# Fitting a nanobody to a HEPN domain protein

Our starting design is a 117-residue nanobody, modelled against a helical face of a HEPN domain-containing protein from Bacteria division TA06.

Target sequence: MKIAQILTAHGLDWAHNLAYNSMLQSCLALMQVHGYRTRGPERHKTAIMFAQSVLGEAWKSRLKRLDRIRRRRHRAVYEVAGLVSEQEATDSISLAIEFSSEILR

Starting nanobody: EVQLVESGGGLVQTGGSLRLSCTASGSIADLPALGWYRQVPGTQYELVAGIFFNGIAEYEDSVKGRFTISRDNAKNTLYLQMNSLKPEDTGMYYCAGWSLRERKLSWGQGTQVTVSS

The two are predicted to dock like this:
Amino acid sequence: MKIAQILTAHGLDWAHNLAYNSMLQSCLALMQVHGYRTRGPERHKTAIMFAQSVLGEAWKSRLKRLDRIRRRRHRAVYEVAGLVSEQEATDSISLAIEFSSEILR
Amino acid sequence: EVQLVESGGGLVQTGGSLRLSCTASGSIADLPALGWYRQVPGTQYELVAGIFFNGIAEYEDSVKGRFTISRDNAKNTLYLQMNSLKPEDTGMYYCAGWSLRERKLSWGQGTQVTVSS
Repeated sequence: MKIAQILTAHGLDWAHNLAYNSMLQSCLALMQVHGYRTRGPERHKTAIMFAQSVLGEAWKSRLKRLDRIRRRRHRAVYEVAGLVSEQEATDSISLAIEFSSEILR
Repeated sequence: EVQLVESGGGLVQTGGSLRLSCTASGSIADLPALGWYRQVPGTQYELVAGIFFNGIAEYEDSVKGRFTISRDNAKNTLYLQMNSLKPEDTGMYYCAGWSLRERKLSWGQGTQVTVSS
């Protein structure tokens, strides 16, 4: 595998992961604004469920997409470079922009 | 096509500091995800740090507390502040950016960081 191909595969994975982590931090911030904190190995799941419980219908689809990404990460399917496509990385980044811009409005 | 250019690498003693800079041919505001990769001789490429356009950052565990990633859209520059450098930080450091518009990852040619004992 050429160096350019290796860097590209790792780049798709990290862009996807960075977008995902940004969305999780938005959900955690939402919890803190409502006076709650979470800890432990399930804290990400709890943060998404909290957001689902306090946000309205306009957020239902976006939070479902975020939870799907969370569940996929638990399967260790991202250990191999190239499992994240260009489309998946683009979709994740676009979704994360929506979260960053809109979740606390 | 976005082009990225790194600078700020060099030779430094253990415990020293370096600040890497990365500029883009366009605006880094159009790159919602930016980051730094490195290759330590004889190892795989690894993400050192990444930053999203809203300021959310992530770090590889071995650099947490020592390295700080930041972006300054007004100066069109991505930075990596590296403090408390160790010989194991020696490697080639690459700036990388994801263009949402082009749906493409770009990176530079790298800048060498060498930490002597």

Numbering is sequential along each chain and follows no antibody scheme. From CDR2, the binder's Phe52 sits among target Leu18, Ala19, Ser22, Ile93 and Ala96. From CDR3, its Trp98 lies against target Leu12, Ala89, Thr90 and Ile93. CDR1 and the framework join in, with binder Ala33, Tyr37 and Leu47 gathered around target Trp14.

Nothing here is measured in a lab: every structure is computed, and every effect is judged from the predicted interface. Each candidate is built on and compared with the baseline, the best design so far.

## 1. A33N and F52Y

With A33N and F52Y, would the binder be expected to hold the target more firmly?

Prediction: No, less firmly. Binder Ala33 originally touches target Trp14, and binder Phe52 occupies a largely nonpolar patch. Both substitutions add polarity, which may suit these surfaces poorly, but the candidate cannot be placed reliably and neither change can be singled out.

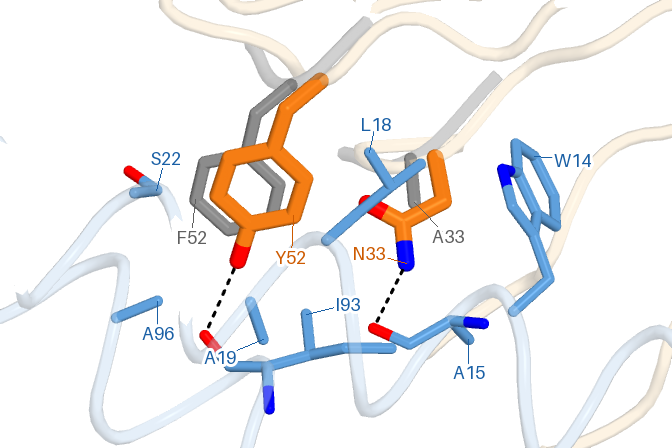
A33N and F52Y near target Trp14, Leu18 and Ile93, with old side chains gray, new ones orange and target residues blue. Here and below, any dashes link polar atoms that lie close in one sampled model; the text counts only contacts that most of the models share.

## 2. G35S

Which way does predicted affinity move with G35S?

Prediction: It stays about level. In CDR1, serine rests against target Trp14, which glycine only grazes. Meanwhile, binder Tyr37 loses its packing on that tryptophan and binder Asn54 its hydrogen bond to target Ser100. Gains and losses may cancel, and the starting design remains the baseline.

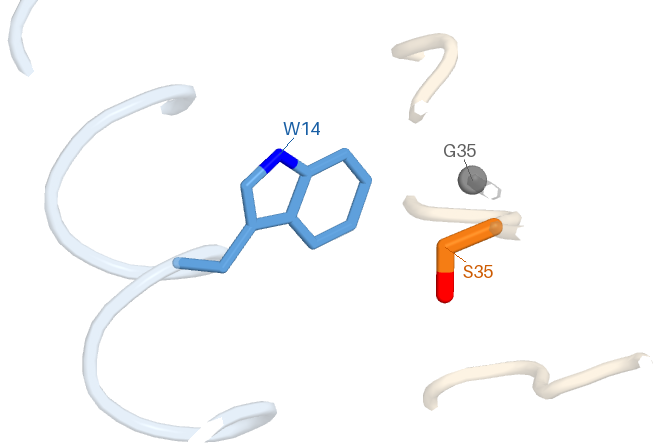
G35S beside target Trp14.

## 3. I51F and F52L

Do I51F and F52L do anything to modelled binding?

Prediction: Yes, they weaken it. Binder Ile51 only brushes target Leu18, while neighboring Phe52 is deeply involved in the interface. Losing that ring is a plausible cost, but with paired substitutions and no dependable pose, the cause stays open.

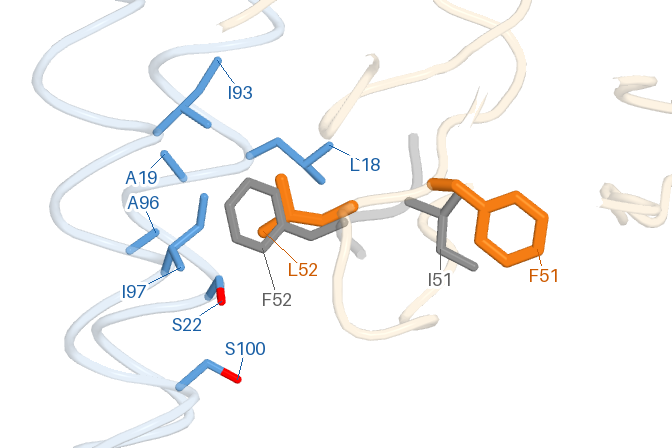
I51F and F52L near target Leu18, Ser22 and Ile93.

## 4. N54D

Would you expect N54D to help this binder engage the target?

Prediction: Yes, it should help. In CDR2, Asn54 hydrogen-bonds to target Ser22 and Ser100, whereas aspartate keeps only the Ser22 bond. A charged carboxylate may be a better partner for that hydroxyl, though the contacts alone do not explain the gain. N54D enters the baseline.

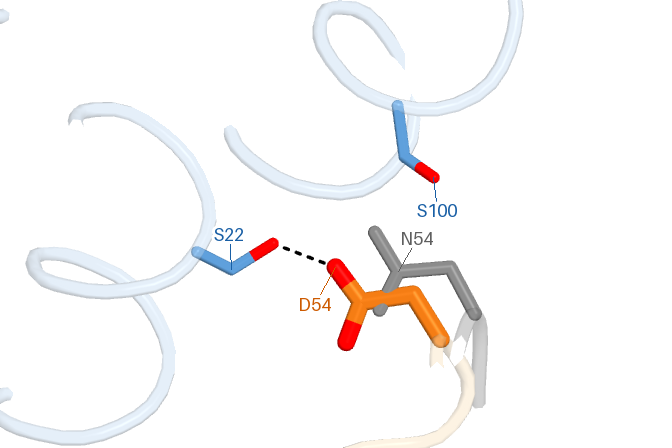
N54D with target Ser22 and Ser100.

## 5. R103E

Would R103E give the binder a firmer predicted hold?

Prediction: No, a looser one. In this baseline, CDR3's Arg103 hydrogen-bonds to target Gln87 and leans on target Thr90. The shorter, oppositely charged glutamate keeps only the Thr90 contact, and binder Leu100 comes away from that threonine. Either loss could matter, as could the charge reversal.

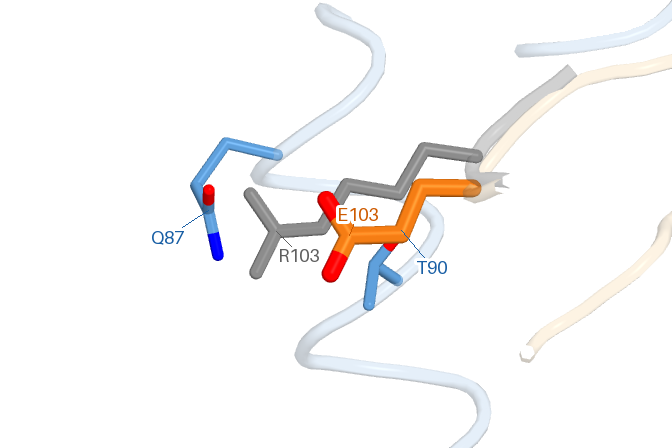
R103E with target Gln87 and Thr90.

## 6. W98R and L100W

Where does computed affinity go with W98R and L100W?

Prediction: Sharply downward. In the baseline's CDR3, Trp98 meets target Leu12, Glu86, Ala89 and Ile93, while Leu100 covers target Thr90 and Ile93. The candidate has no trustworthy pose. Placing a charge and extra bulk against this fairly nonpolar surface may disrupt it, but the effects cannot be separated.

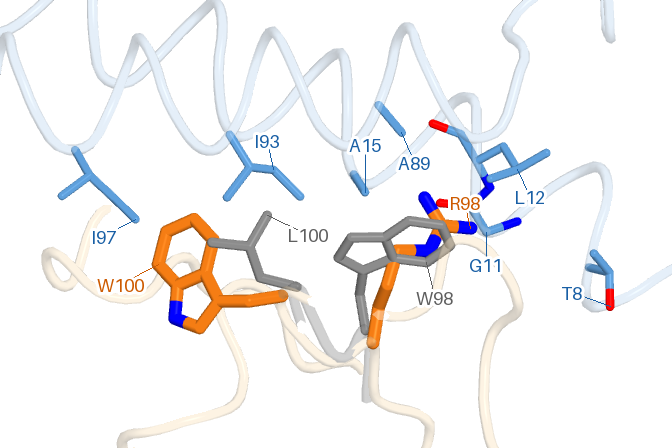
W98R and L100W laid onto the earlier design's pose, near target Leu12, Ala89 and Ile93.

## 7. F52L

Does F52L alone affect predicted binding?

Prediction: Yes, it weakens it. Leucine still reaches target Leu18 but gives up the ring's contacts with target Ala19, Ser22, Ile93 and Ala96. Being hydrophobic seems insufficient here, probably because spanning this patch takes the breadth of a ring. The binder keeps Phe52.

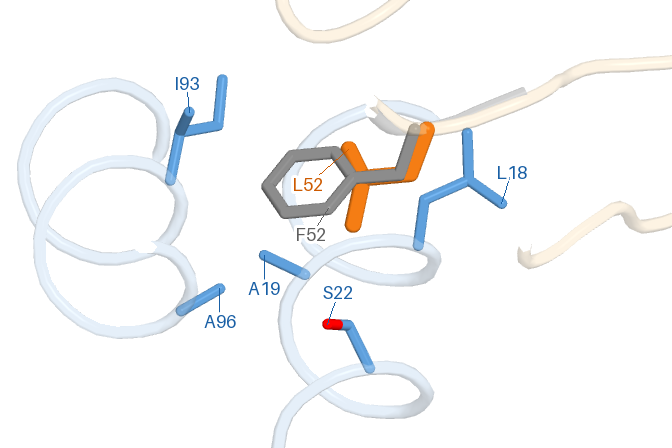
F52L among target Leu18, Ala19, Ser22, Ile93 and Ala96.

## 8. I51S

Should we expect I51S to improve engagement?

Prediction: No, it should hinder it. Isoleucine and serine both merely skim target Leu18, so the contacts offer no explanation. This position usually faces a nanobody's core, where a small polar residue might leave CDR2 less well supported.

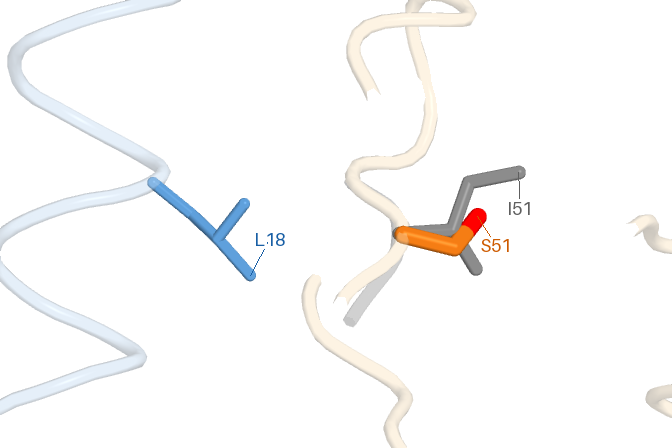
I51S near target Leu18.

## 9. E58M

With E58M, would the modelled binder hold on more tightly?

Prediction: No, about as tightly as before. CDR2's Glu58 touches target Leu18 and hydrogen-bonds to target Asn21. Methionine forfeits the bond but lies along target Asn17, Leu18 and Asn21. The exchange looks roughly even, and Glu58 stays.

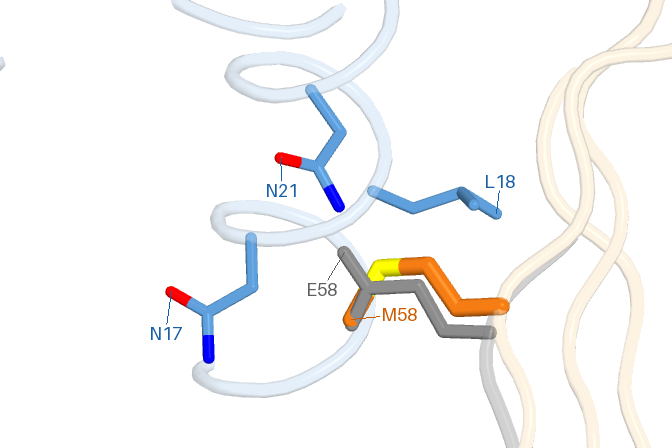
E58M with target Asn17, Leu18 and Asn21.

## 10. L34F

In which direction does L34F shift predicted affinity?

Prediction: Downward. CDR1's Leu34 hardly reaches target Trp14, and phenylalanine adds only a glancing approach to target Leu18. Elsewhere, binder Tyr37 loses its packing against target Leu7. The larger ring may be disturbing the binder's own interior.

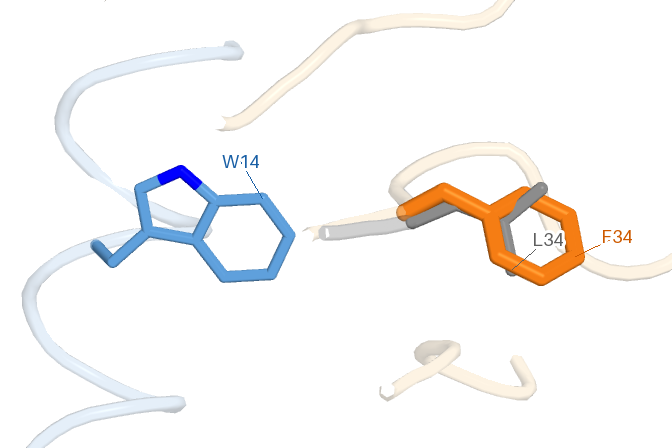
L34F near target Trp14.

## 11. A33Y

Does A33Y make any difference to computed binding?

Prediction: Yes, it weakens it. Binder Ala33 sits against target Trp14, while tyrosine meets target Ala15 and Leu18 instead. Binder Tyr37 also loses its packing on target His10. This CDR1 position may have room for only a small side chain, so alanine remains.

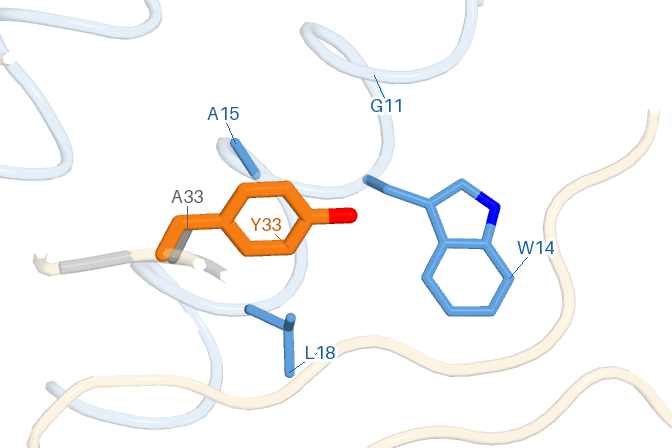
A33Y with target Gly11, Trp14, Ala15 and Leu18.

## 12. G35F

Would you expect G35F to aid engagement?

Prediction: Yes, it should. Where glycine scarcely reaches target Trp14, phenylalanine spreads across target Gly11, Trp14, Ala15 and Leu18, apparently filling a gap. Binder Tyr37 also gains a hydrogen bond to the backbone of target Leu7, though some packing elsewhere is lost. G35F joins N54D in the baseline.

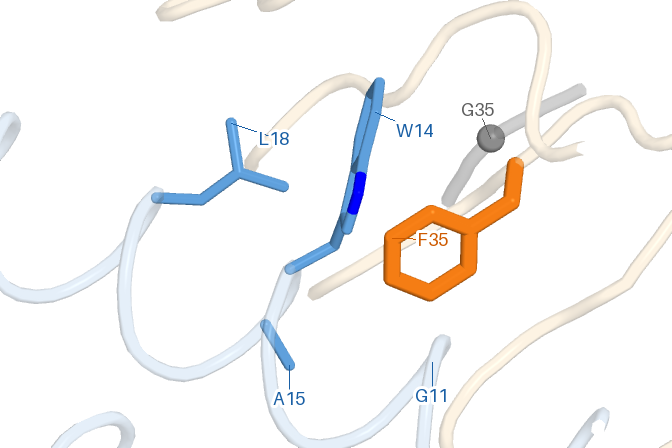
G35F with target Gly11, Trp14, Ala15 and Leu18.

## 13. R103F

Would the predicted grip be firmer with R103F?

Prediction: No, less firm. Binder Arg103 now only skirts target Glu86, Gln87 and Thr90, while phenylalanine settles against Thr90. That added contact does not account for the decline. Perhaps this polar edge prefers a flexible, positively charged partner.

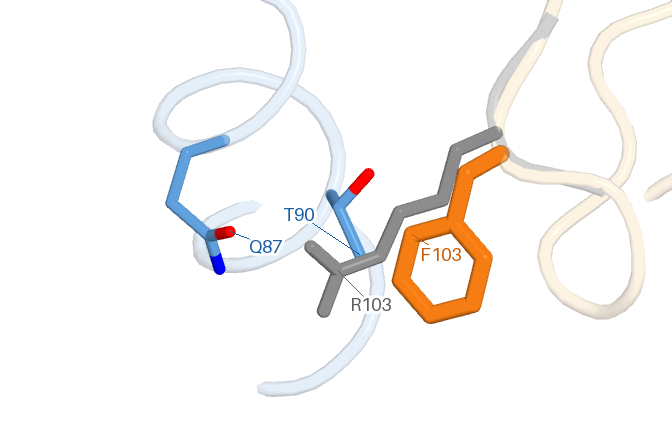
R103F with target Gln87 and Thr90.

## 14. F52Y

Which way does modelled affinity move with F52Y alone?

Prediction: Downward. Tyrosine touches the same target residues as binder Phe52, so lost contacts are not the explanation. Its extra hydroxyl may crowd the site, or be buried without a good hydrogen-bond partner.

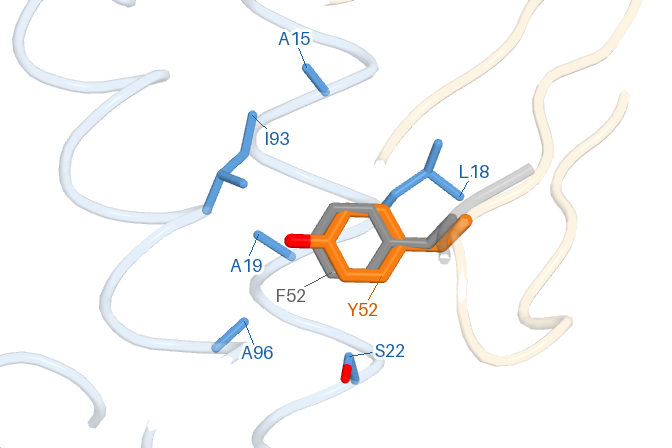
F52Y among target Leu18, Ala19, Ser22, Ile93 and Ala96.

## 15. F35L

Does F35L change predicted binding at all?

Prediction: Not really, it is neutral. Leucine keeps the ring's contacts with target Gly11 and Trp14 but not Ala15 or Leu18. Other residues may compensate, as binder Ala33 picks up target Ala15 and binder Trp98 regains target Ala89. Phe35 stays, although a ring appears optional.

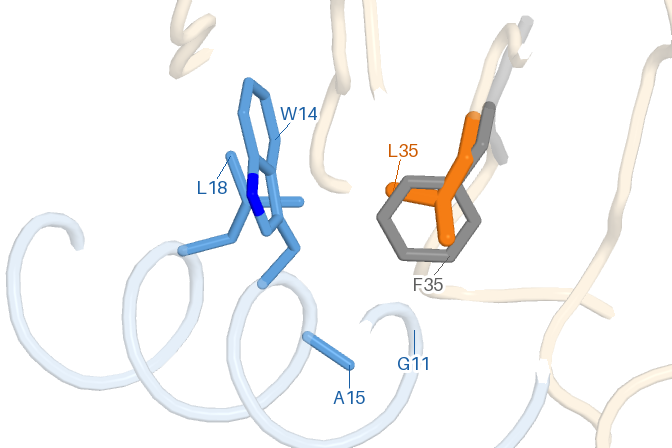
F35L with target Gly11, Trp14, Ala15 and Leu18.

## 16. F35W and R103S

Are F35W and R103S expected to help the binder engage?

Prediction: No, they should hinder it. Binder Trp35 retains target Gly11 but loses Trp14, Ala15 and Leu18, while binder Ser103 forms a new hydrogen bond to target Thr90. Tryptophan may be too large for the gap, though removing the arginine could also contribute.

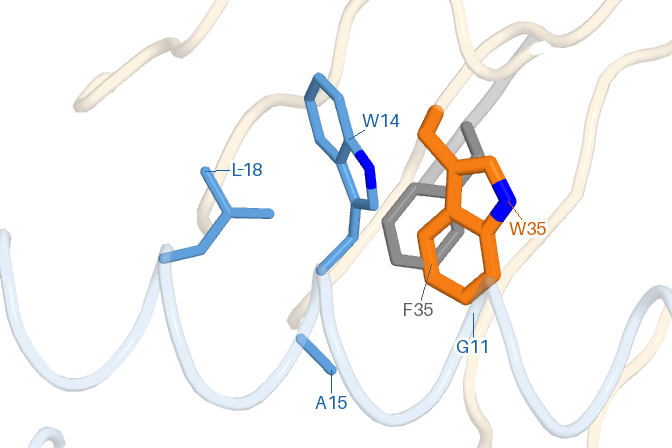
F35W with target Gly11, Trp14, Ala15 and Leu18.

## 17. L34M and W98F

Given L34M and W98F, would the binder be predicted to hold on more firmly?

Prediction: Yes, more firmly. Neither leucine nor methionine at binder position 34 makes steady target contact. Binder Phe98 keeps tryptophan's contacts with target Leu12 and Ile93, and exchanges Glu86 for Ala89 and Thr90. The smaller ring may seat better, or methionine may help from within the fold. They cannot be credited separately, and both enter the baseline.

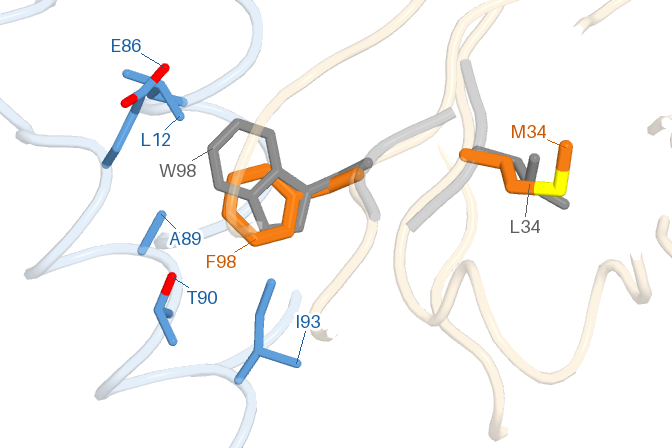
L34M and W98F, with target Leu12, Glu86, Ala89, Thr90 and Ile93.

## 18. P32N and L100G

Where does predicted affinity head with P32N and L100G?

Prediction: Steeply downward. In CDR1, asparagine keeps proline's contact with target Ile93. In CDR3, glycine gives up most of leucine's contact with target Thr90 and Ile93, and binder Phe98 loses Thr90 too. Both substitutions could also loosen their loops, so either may be responsible. Neither is kept.

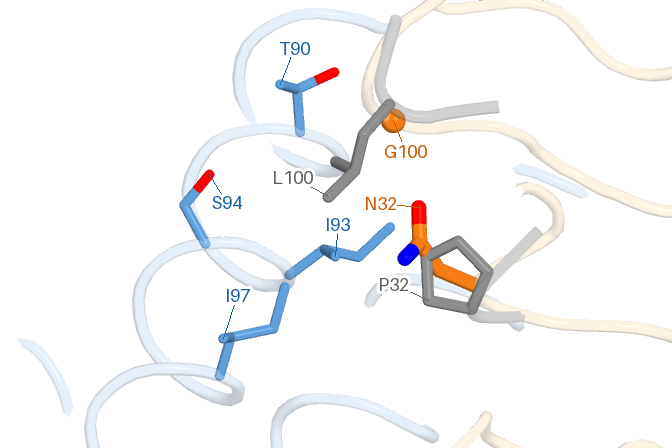
P32N and L100G near target Thr90, Ile93, Ser94 and Ile97.

## What this target wants

The best design is candidate 17, carrying L34M, G35F, N54D and W98F. Its interface is confidently modelled, and it is predicted to be far better than the start.

Final nanobody: EVQLVESGGGLVQTGGSLRLSCTASGSIADLPAMFWYRQVPGTQYELVAGIFFDGIAEYEDSVKGRFTISRDNAKNTLYLQMNSLKPEDTGMYYCAGFSLRERKLSWGQGTQVTVSS

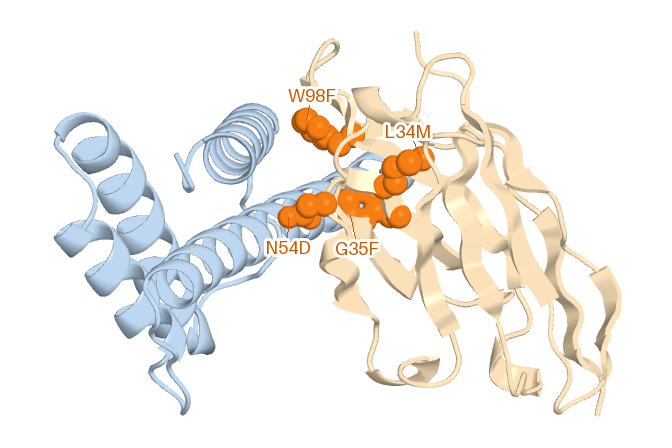
The whole final complex, with the target pale blue, the binder pale orange and side chains that differ from the start as orange spheres.

The predictions favor well-sized hydrophobic side chains at the center of the interface. Binder position 52 does best with phenylalanine, spanning target Leu18 and Ile93. Binder position 35 suits phenylalanine or leucine against target Trp14. Around target Thr90 and Ile93, the favored arrangement uses binder Pro32, Leu100 and Phe98, the last tested only together with Met34. The framework's Tyr37, Tyr45 and Leu47 extend the interface along the helix bearing target Leu7 and Trp14, though they are never varied.

At the polar edges, the predictions favor binder Asp54 beside target Ser22, and arginine over glutamate or phenylalanine at binder position 103. Binder position 58 accepts glutamate or methionine.

They argue against leucine or tyrosine at binder position 52, tyrosine at 33, phenylalanine at 34 and serine at 51, even though the last two hardly meet the target. The largest predicted losses come from W98R with L100W and from P32N with L100G, both of which alter the binder residues covering target Ile93.